# Shaping a minibinder for a CoA binding domain

A phenylalanine stands out on one helix of our target, a CoA binding domain protein from Peptoniphilus. The site around it includes a proline-glycine loop and several lysines and arginines.

Target sequence: MDKLNKMVEQKNWAVVGARSDESTFGYKIPMRMLEHGYNVYMVNPKLDEIEGNRVYKKLSDIEEKIDVVDVVVNPKVAISVLDEAKAMGIENIFFQPGTYTDETLEYADKLGLNYVTNCIYKILGAK

Starting 65-residue minibinder: MTEEERQEKEEELEEVDKIFFRTAGILSKLLARLDGPAGEIVEEAIEALKQAYIAYLDEFEEEMQ

Structure prediction before any mutation:
Amino acid sequence: MDKLNKMVEQKNWAVVGARSDESTFGYKIPMRMLEHGYNVYMVNPKLDEIEGNRVYKKLSDIEEKIDVVDVVVNPKVAISVLDEAKAMGIENIFFQPGTYTDETLEYADKLGLNYVTNCIYKILGAK
Amino acid sequence: MTEEERQEKEEELEEVDKIFFRTAGILSKLLARLDGPAGEIVEEAIEALKQAYIAYLDEFEEEMQ
Repeated sequence: MDKLNKMVEQKNWAVVGARSDESTFGYKIPMRMLEHGYNVYMVNPKLDEIEGNRVYKKLSDIEEKIDVVDVVVNPKVAISVLDEAKAMGIENIFFQPGTYTDETLEYADKLGLNYVTNCIYKILGAK
Repeated sequence: MTEEERQEKEEELEEVDKIFFRTAGILSKLLARLDGPAGEIVEEAIEALKQAYIAYLDEFEEEMQ
């Protein structure tokens, strides 16, 4: 079973960059993941809730176990998300489109993180 | 829909994906080198591209049902 499929099988995900604007990945992703039975922890420092779901100000505010960090922020912000995930002992990183550069991925490698680049929204919709 | 028609649509999705990810990657690379108003506009362009991709995926999913 490949790296991508192993991540998709994990049920506890933090979505960093969750948003209330219904037209964005930051909204569509967590909503679709909830529909597919995932435990979704939404992170955005500027929001308190989305559709009645709690939003955490930062990744480290989540006390529950997180299997995968889903990166839905631009590449400049993504670096600090990788640092925070590393500090918390979370090894699995899922990069959505538009969230990374070659340098971002090199940094993830430097930290020893296990990452993929794909779109979880597309994957869950292909059923 | 026939299996042949389904296969053709799935192949087209794969091609759109490749182009989308390549385009998003190029814009992300550009964004990383920009500050101020230019960077803000490129970030908005990336968001617009992602919204177009969402719309495409939603249409594809409806066609495949």

All structures and binding effects here come from computation, not measurement. Each design is compared with the template, the best design so far, which is initially the starting sequence. Mutations always refer to the binder.

## 1. F21->Q/E61->Y

Q: On binder helix 1, F21 rests against target P97 and N118. On helix 2, E61 pairs with target R32 and touches G125. What is the expected effect of F21->Q/E61->Y?

A: Expected to diminish binding greatly, so the template stays. Q21 loses N118, while Y61 trades the salt bridge for a hydrogen bond to the target's K122 backbone. Lost aromatic packing may matter, but neither mutation is isolated.

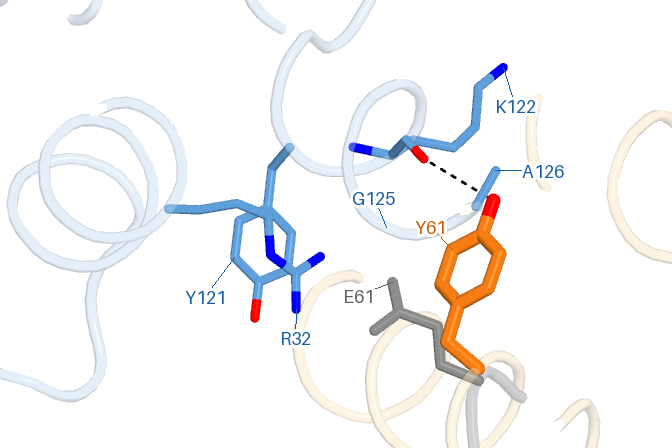
E61->Y near target R32, K122 and G125, with the old side chain gray, the new one orange and target residues blue. These views use one predicted model apiece and draw its polar contacts as dashes; the description keeps to bonds found in a majority of the models.

## 2. K29->R

Q: K29, on helix 1, only grazes target T101. Is binding worse or better with K29->R?

A: Neither; predicted binding is about the same, and the template stands. Arginine also just brushes T101, probably contributing as little as lysine.

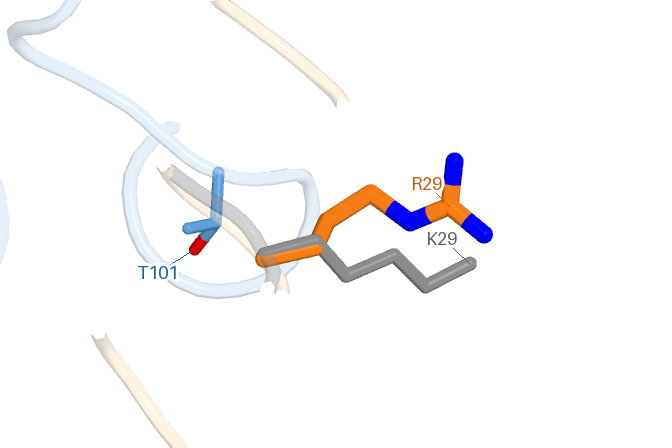
K29->R beside target T101.

## 3. F20->K/K50->Y

Q: F20, on helix 1, touches target P97, and K50, on helix 2, lies against target F25. What's the verdict on F20->K/K50->Y?

A: Unfavourable, with much weaker predicted binding; neither is kept. Y50 hydrogen-bonds to the target backbone at P97 and G98, but binder Y53 loses target F25 and C119. That disturbance, or placing K20's charge against P97, may outweigh the new bonds.

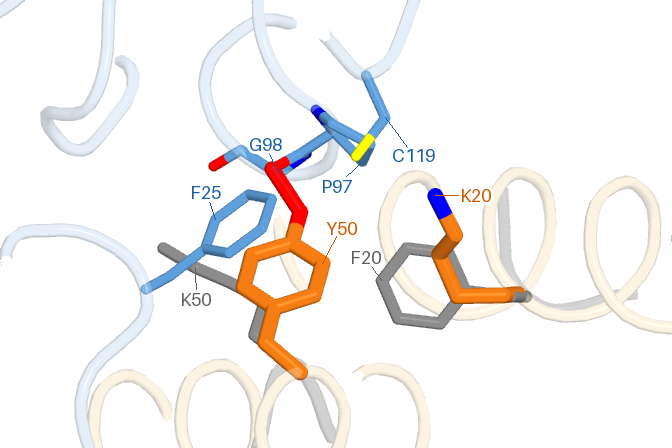
F20->K/K50->Y with target F25, P97, G98 and C119.

## 4. I54->V

Q: I54, on helix 2, nestles among target T24, F25 and K28. Quick check on I54->V: gain, loss, or wash?

A: A predicted wash, so isoleucine stays. Valine keeps F25 and K28 and exchanges T24 for target Y121, apparently preserving enough nonpolar contact.

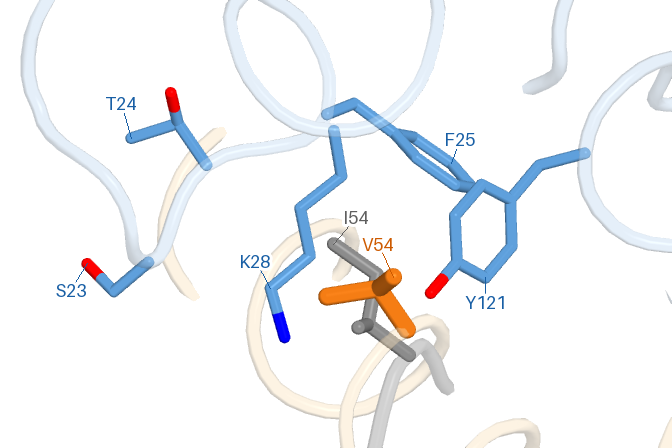
I54->V among target T24, F25, K28 and Y121.

## 5. K29->T/I54->F

Q: Binder K29 skims target T101, while I54 meets target T24, F25 and K28. What should we expect from K29->T/I54->F?

A: Expected to diminish binding; the pair is dropped. T29 remains peripheral. F54 reaches target Y121, but binder D58 loses its salt bridge to K28, suggesting that the ring crowds its neighbours.

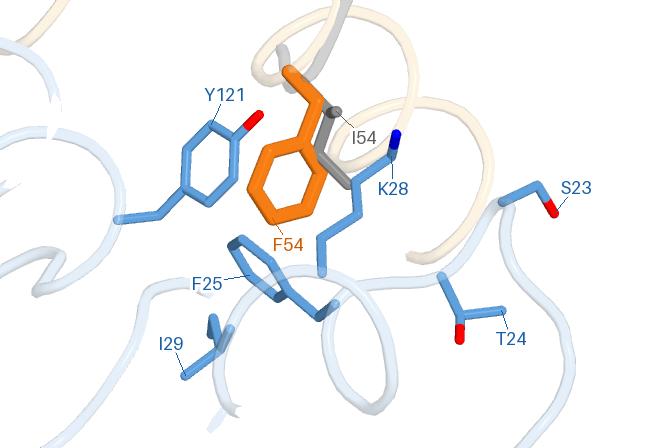
I54->F among target T24, F25, K28 and Y121.

## 6. S28->Y

Q: S28, on helix 1, sits lightly against target P75 and the loop from G98 to T101. Is binding worse or better with S28->Y?

A: Far worse in the prediction, so serine stays. Tyrosine contacts target N74, P75 and G98, hydrogen-bonding to the G98 backbone. However, binder L34, E43 and D58 lose their polar links to target K76, N74 and K28, respectively. The bulky ring probably shifts the binder.

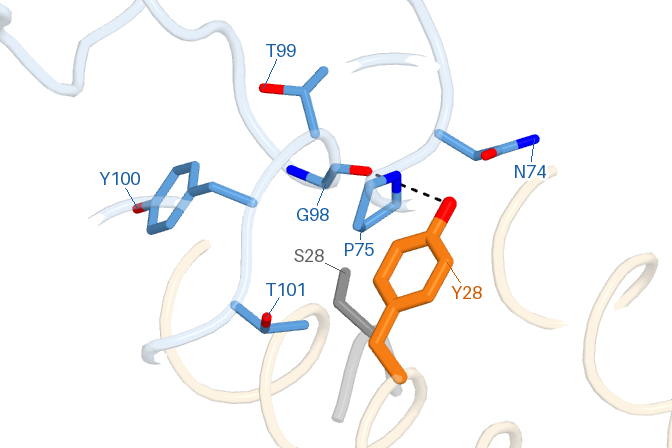
S28->Y near target N74, P75 and G98.

## 7. S28->P/A32->R

Q: Like S28, binder A32 makes only light contact from helix 1, in its case with target K76 and T101. What's the verdict on S28->P/A32->R?

A: Unfavourable, with weaker modelled binding; the template holds. P28 meets target P75 and G98, and binder R32 and K29 form salt bridges with target E103 and D102. Proline's tendency to disrupt helices may cost more than these supply.

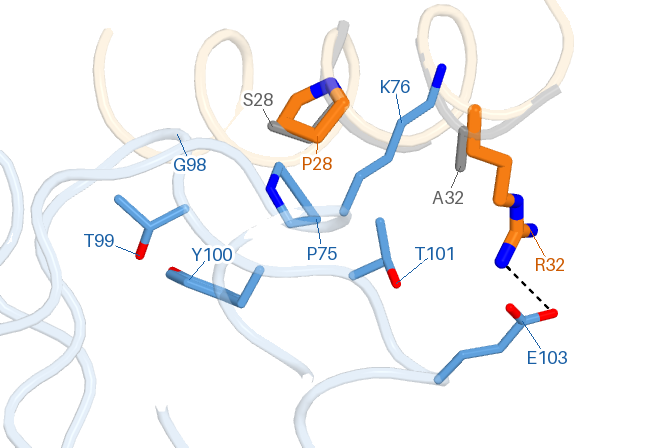
S28->P/A32->R with target P75, K76, G98 and E103.

## 8. D17->W

Q: D17, on helix 1, lies against target K122 and forms a salt bridge with it. Is D17->W a gain, loss, or wash?

A: A predicted loss, and it is discarded. Tryptophan spreads over target P97, N118, C119 and K122, but the bridge disappears and binder Y53 loses target F25 and C119. The added surface seems a poor replacement.

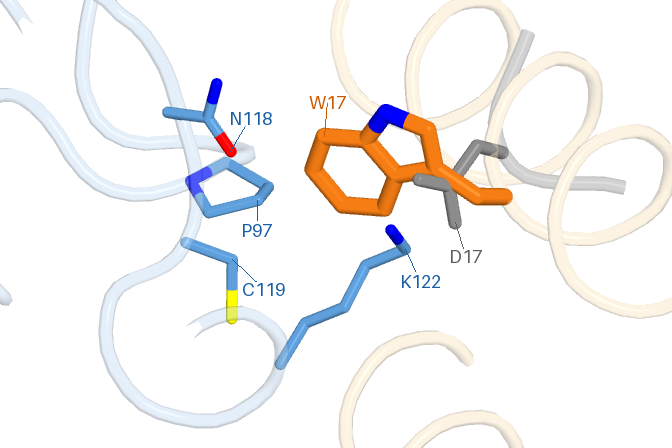
D17->W with target P97, N118, C119 and K122.

## 9. E43->Q

Q: E43, on helix 2, hydrogen-bonds to target N74. In brief, what is the expected effect of E43->Q?

A: Expected to have little effect; glutamate remains. Glutamine hardly reaches N74, which suggests that this hydrogen bond is worth little on its own.

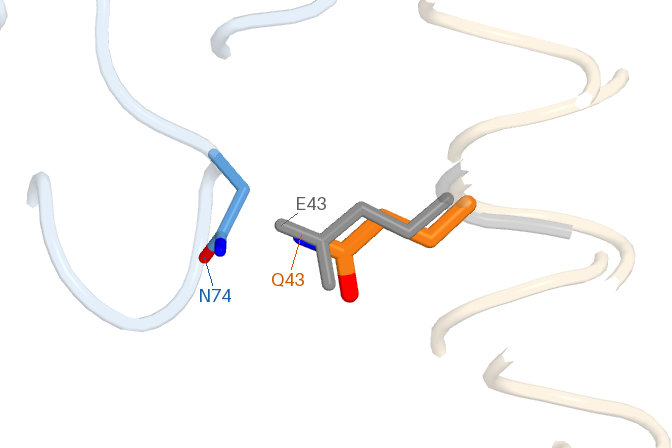
E43->Q beside target N74.

## 10. D17->L/D35->E

Q: Binder D17 pairs with target K122, while D35, in the binder's loop, grazes target K76. Is binding worse or better with D17->L/D35->E?

A: Worse, as computed, so neither is retained. E35 still only grazes K76, and L17 touches K122 without balancing its charge. Both replacements of D17 remove the salt bridge, making that the likely cause.

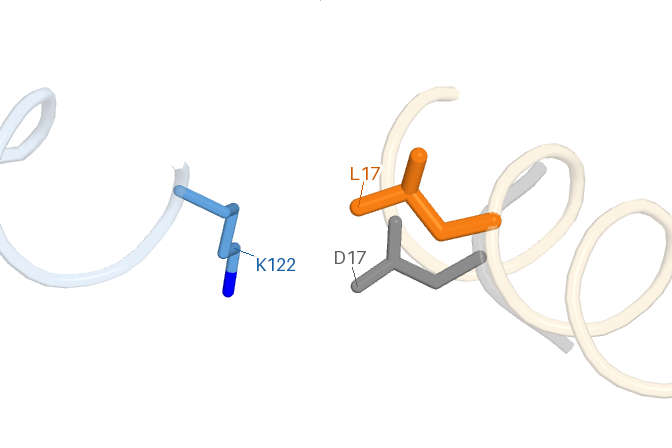
D17->L beside target K122.

## 11. E47->D

Q: E47, on helix 2, forms a salt bridge with target R19. What's the verdict on E47->D?

A: Neutral. Predicted binding is essentially unchanged, and the template stays. The shorter aspartate loses the bridge, while binder K50 gains contact with target G98. Either the bridge matters little or the new contact compensates.

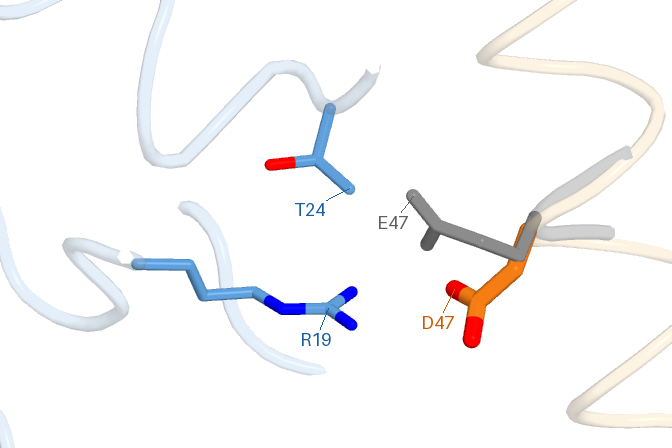
E47->D near target R19 and T24.

## 12. E43->S

Q: The template still has E43 hydrogen-bonded to target N74. Quick check on E43->S: gain, loss, or wash?

A: A wash in the model, and not adopted. Serine gives up that bond, and binder L31 gains a backbone hydrogen bond with target K76. As with glutamine, the N74 bond looks dispensable.

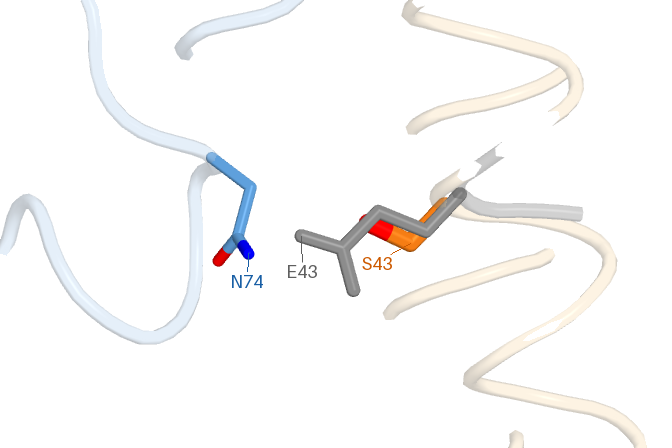
E43->S beside target N74.

## 13. D35->W

Q: The binder's loop residue D35 makes scant contact with target K76. How is D35->W expected to affect binding?

A: Expected to make little difference, so aspartate stays. Tryptophan lies against K76, which also gains a backbone hydrogen bond with binder L31. The contacts do not explain why no benefit follows.

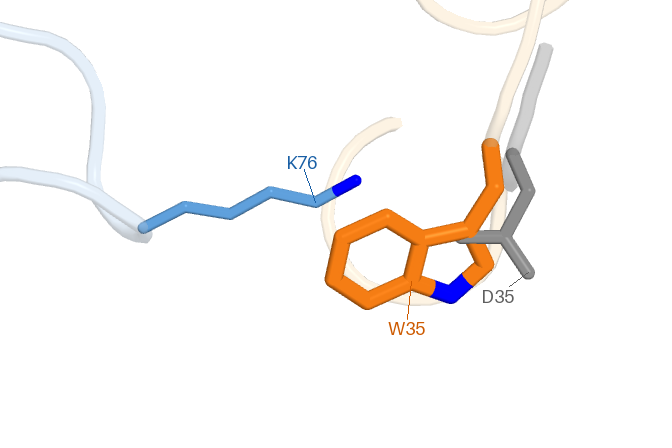
D35->W beside target K76.

## 14. E61->N

Q: Binder E61 pairs with target R32 and touches G125. Is binding worse or better with E61->N?

A: Neither, by prediction, and the template is unchanged. Asparagine keeps G125 but loses the salt bridge. Binder D58 switches from target K28 to R32, and packing around target Y121 increases, perhaps covering the loss.

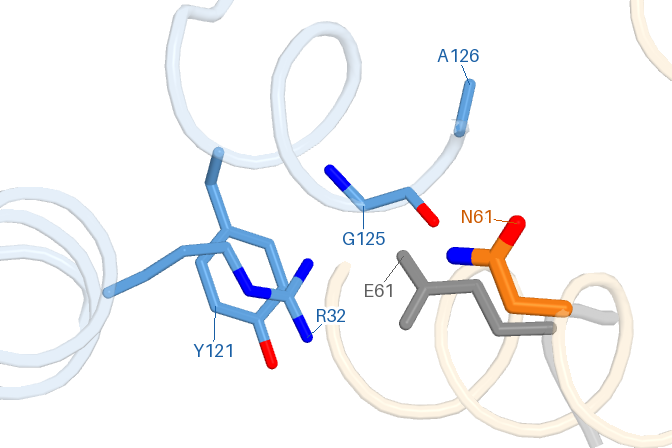
E61->N near target R32, Y121 and G125.

## 15. Q51->K

Q: Q51, on helix 2, touches and hydrogen-bonds to target S23. What's the verdict on Q51->K?

A: Favourable: predicted binding improves, and this design becomes the template. Lysine loses the hydrogen bond and only skirts target D21, S23 and T24, so direct contacts do not explain the gain. Longer-range attraction to the acidic D21 is one possibility.

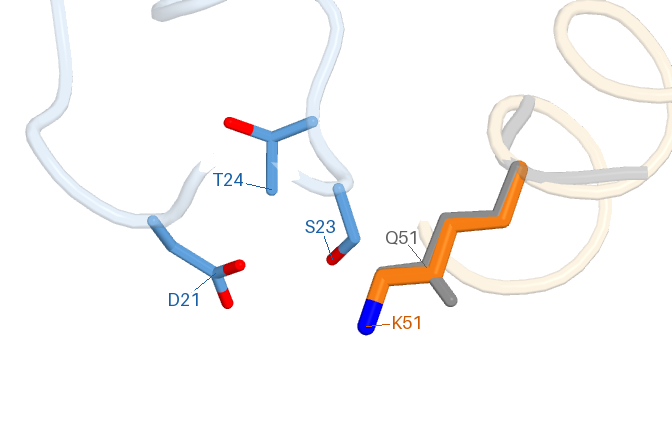
Q51->K near target D21, S23 and T24.

## 16. F21->H/L57->E

Q: Binder F21 covers target P97 and N118, and L57, on helix 2, leans on target Y121 and K122. Is F21->H/L57->E a gain, loss, or wash?

A: A large predicted loss; both are rejected. The binder cannot be placed reliably, so its new contacts are unknown. Making two hydrophobic contact residues more polar plausibly undermines the interface, though their shares cannot be separated.

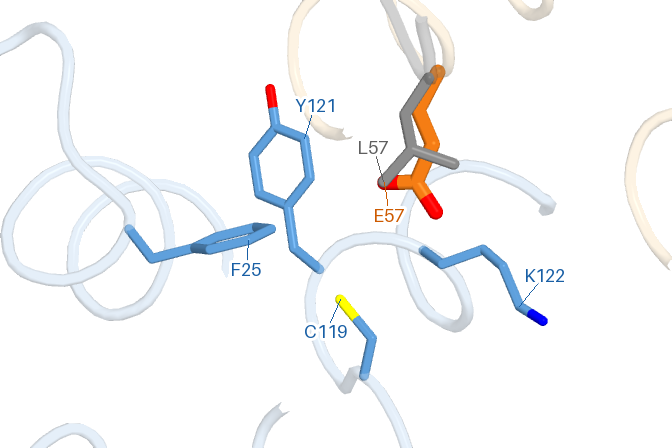
L57->E, overlaid on the template's pose, with target F25, C119, Y121 and K122.

## 17. S28->L/L57->M

Q: Binder S28 brushes target P75 and the G98 loop, while L57 meets target Y121 and K122. What is the expected effect of S28->L/L57->M?

A: Expected to diminish binding sharply, so the template stays. M57 keeps both partners. L28 presses against P75 and G98, while binder A24, L34 and E43 lose contacts with target P97, K76 and N74. The resemblance to S28->Y points to crowding at position 28.

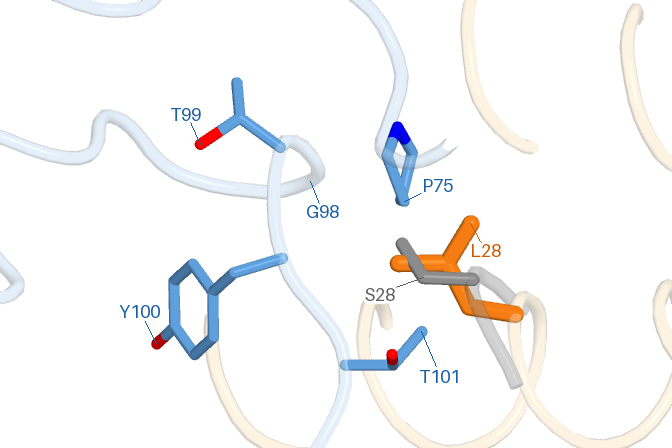
S28->L near target P75, G98 and T101.

## 18. L31->F/K50->Q

Q: L31, on helix 1, touches target N74 and has a backbone hydrogen bond with K76. Binder K50 lies against target F25. Is binding worse or better with L31->F/K50->Q?

A: Better in the prediction, and both mutations enter the template. F31 spans target N74, P75 and K76. Q50 keeps F25 and hydrogen-bonds to the target's P97 backbone. Binder K51 now pairs with target D21, and binder L13 and I46 gain contacts with target K122 and G98. A closer overall fit seems likely, but neither mutation can be credited alone.

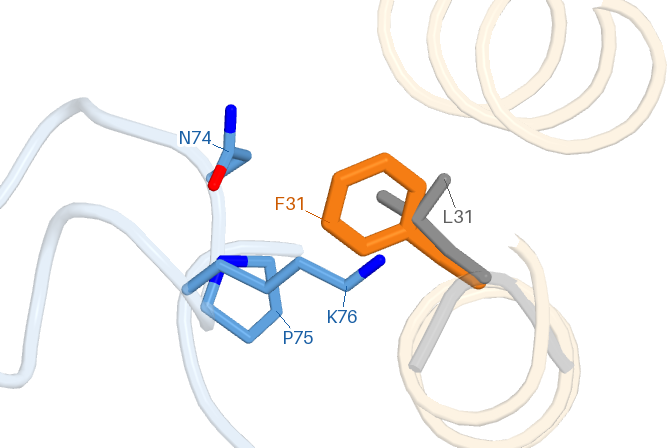
L31->F with target N74, P75 and K76.

## What this target wants

The best design carries L31->F/K50->Q/Q51->K. It is predicted to bind far better than the start, and its interface is modelled with confidence.

Final sequence: MTEEERQEKEEELEEVDKIFFRTAGILSKLFARLDGPAGEIVEEAIEALQKAYIAYLDEFEEEMQ

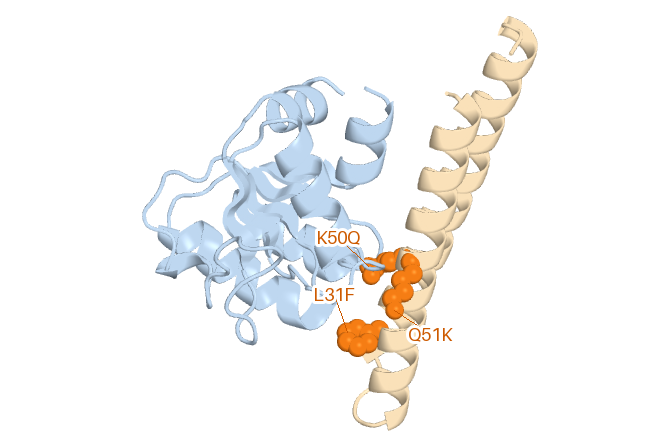
The final complex, with the target pale blue, the binder pale orange and side chains that differ from the start as orange spheres.

The predictions favour a hydrophobic centre: binder F21 and A24 against target P97, Y53 and I54 against target F25, and L57 against target Y121 and K122. Valine also serves at binder position 54. The case for keeping F20, F21 and L57 rests on paired mutations, so their individual importance is uncertain.

Around that centre, they favour an acid at binder position 17 for target K122 and lysine at 51 near target D21. They also favour phenylalanine at 31, against the target's N74 to K76 stretch, together with glutamine at 50, which reaches the P97 backbone. Binder positions 29, 35, 43, 47 and 61 tolerate the single mutations tried.

The predictions argue against bulk or proline at binder position 28, where the small serine fares best, and probably against a large ring at 54 or polar replacements in the hydrophobic centre. Extra contacts are a poor bargain here when they displace several that the binder already makes.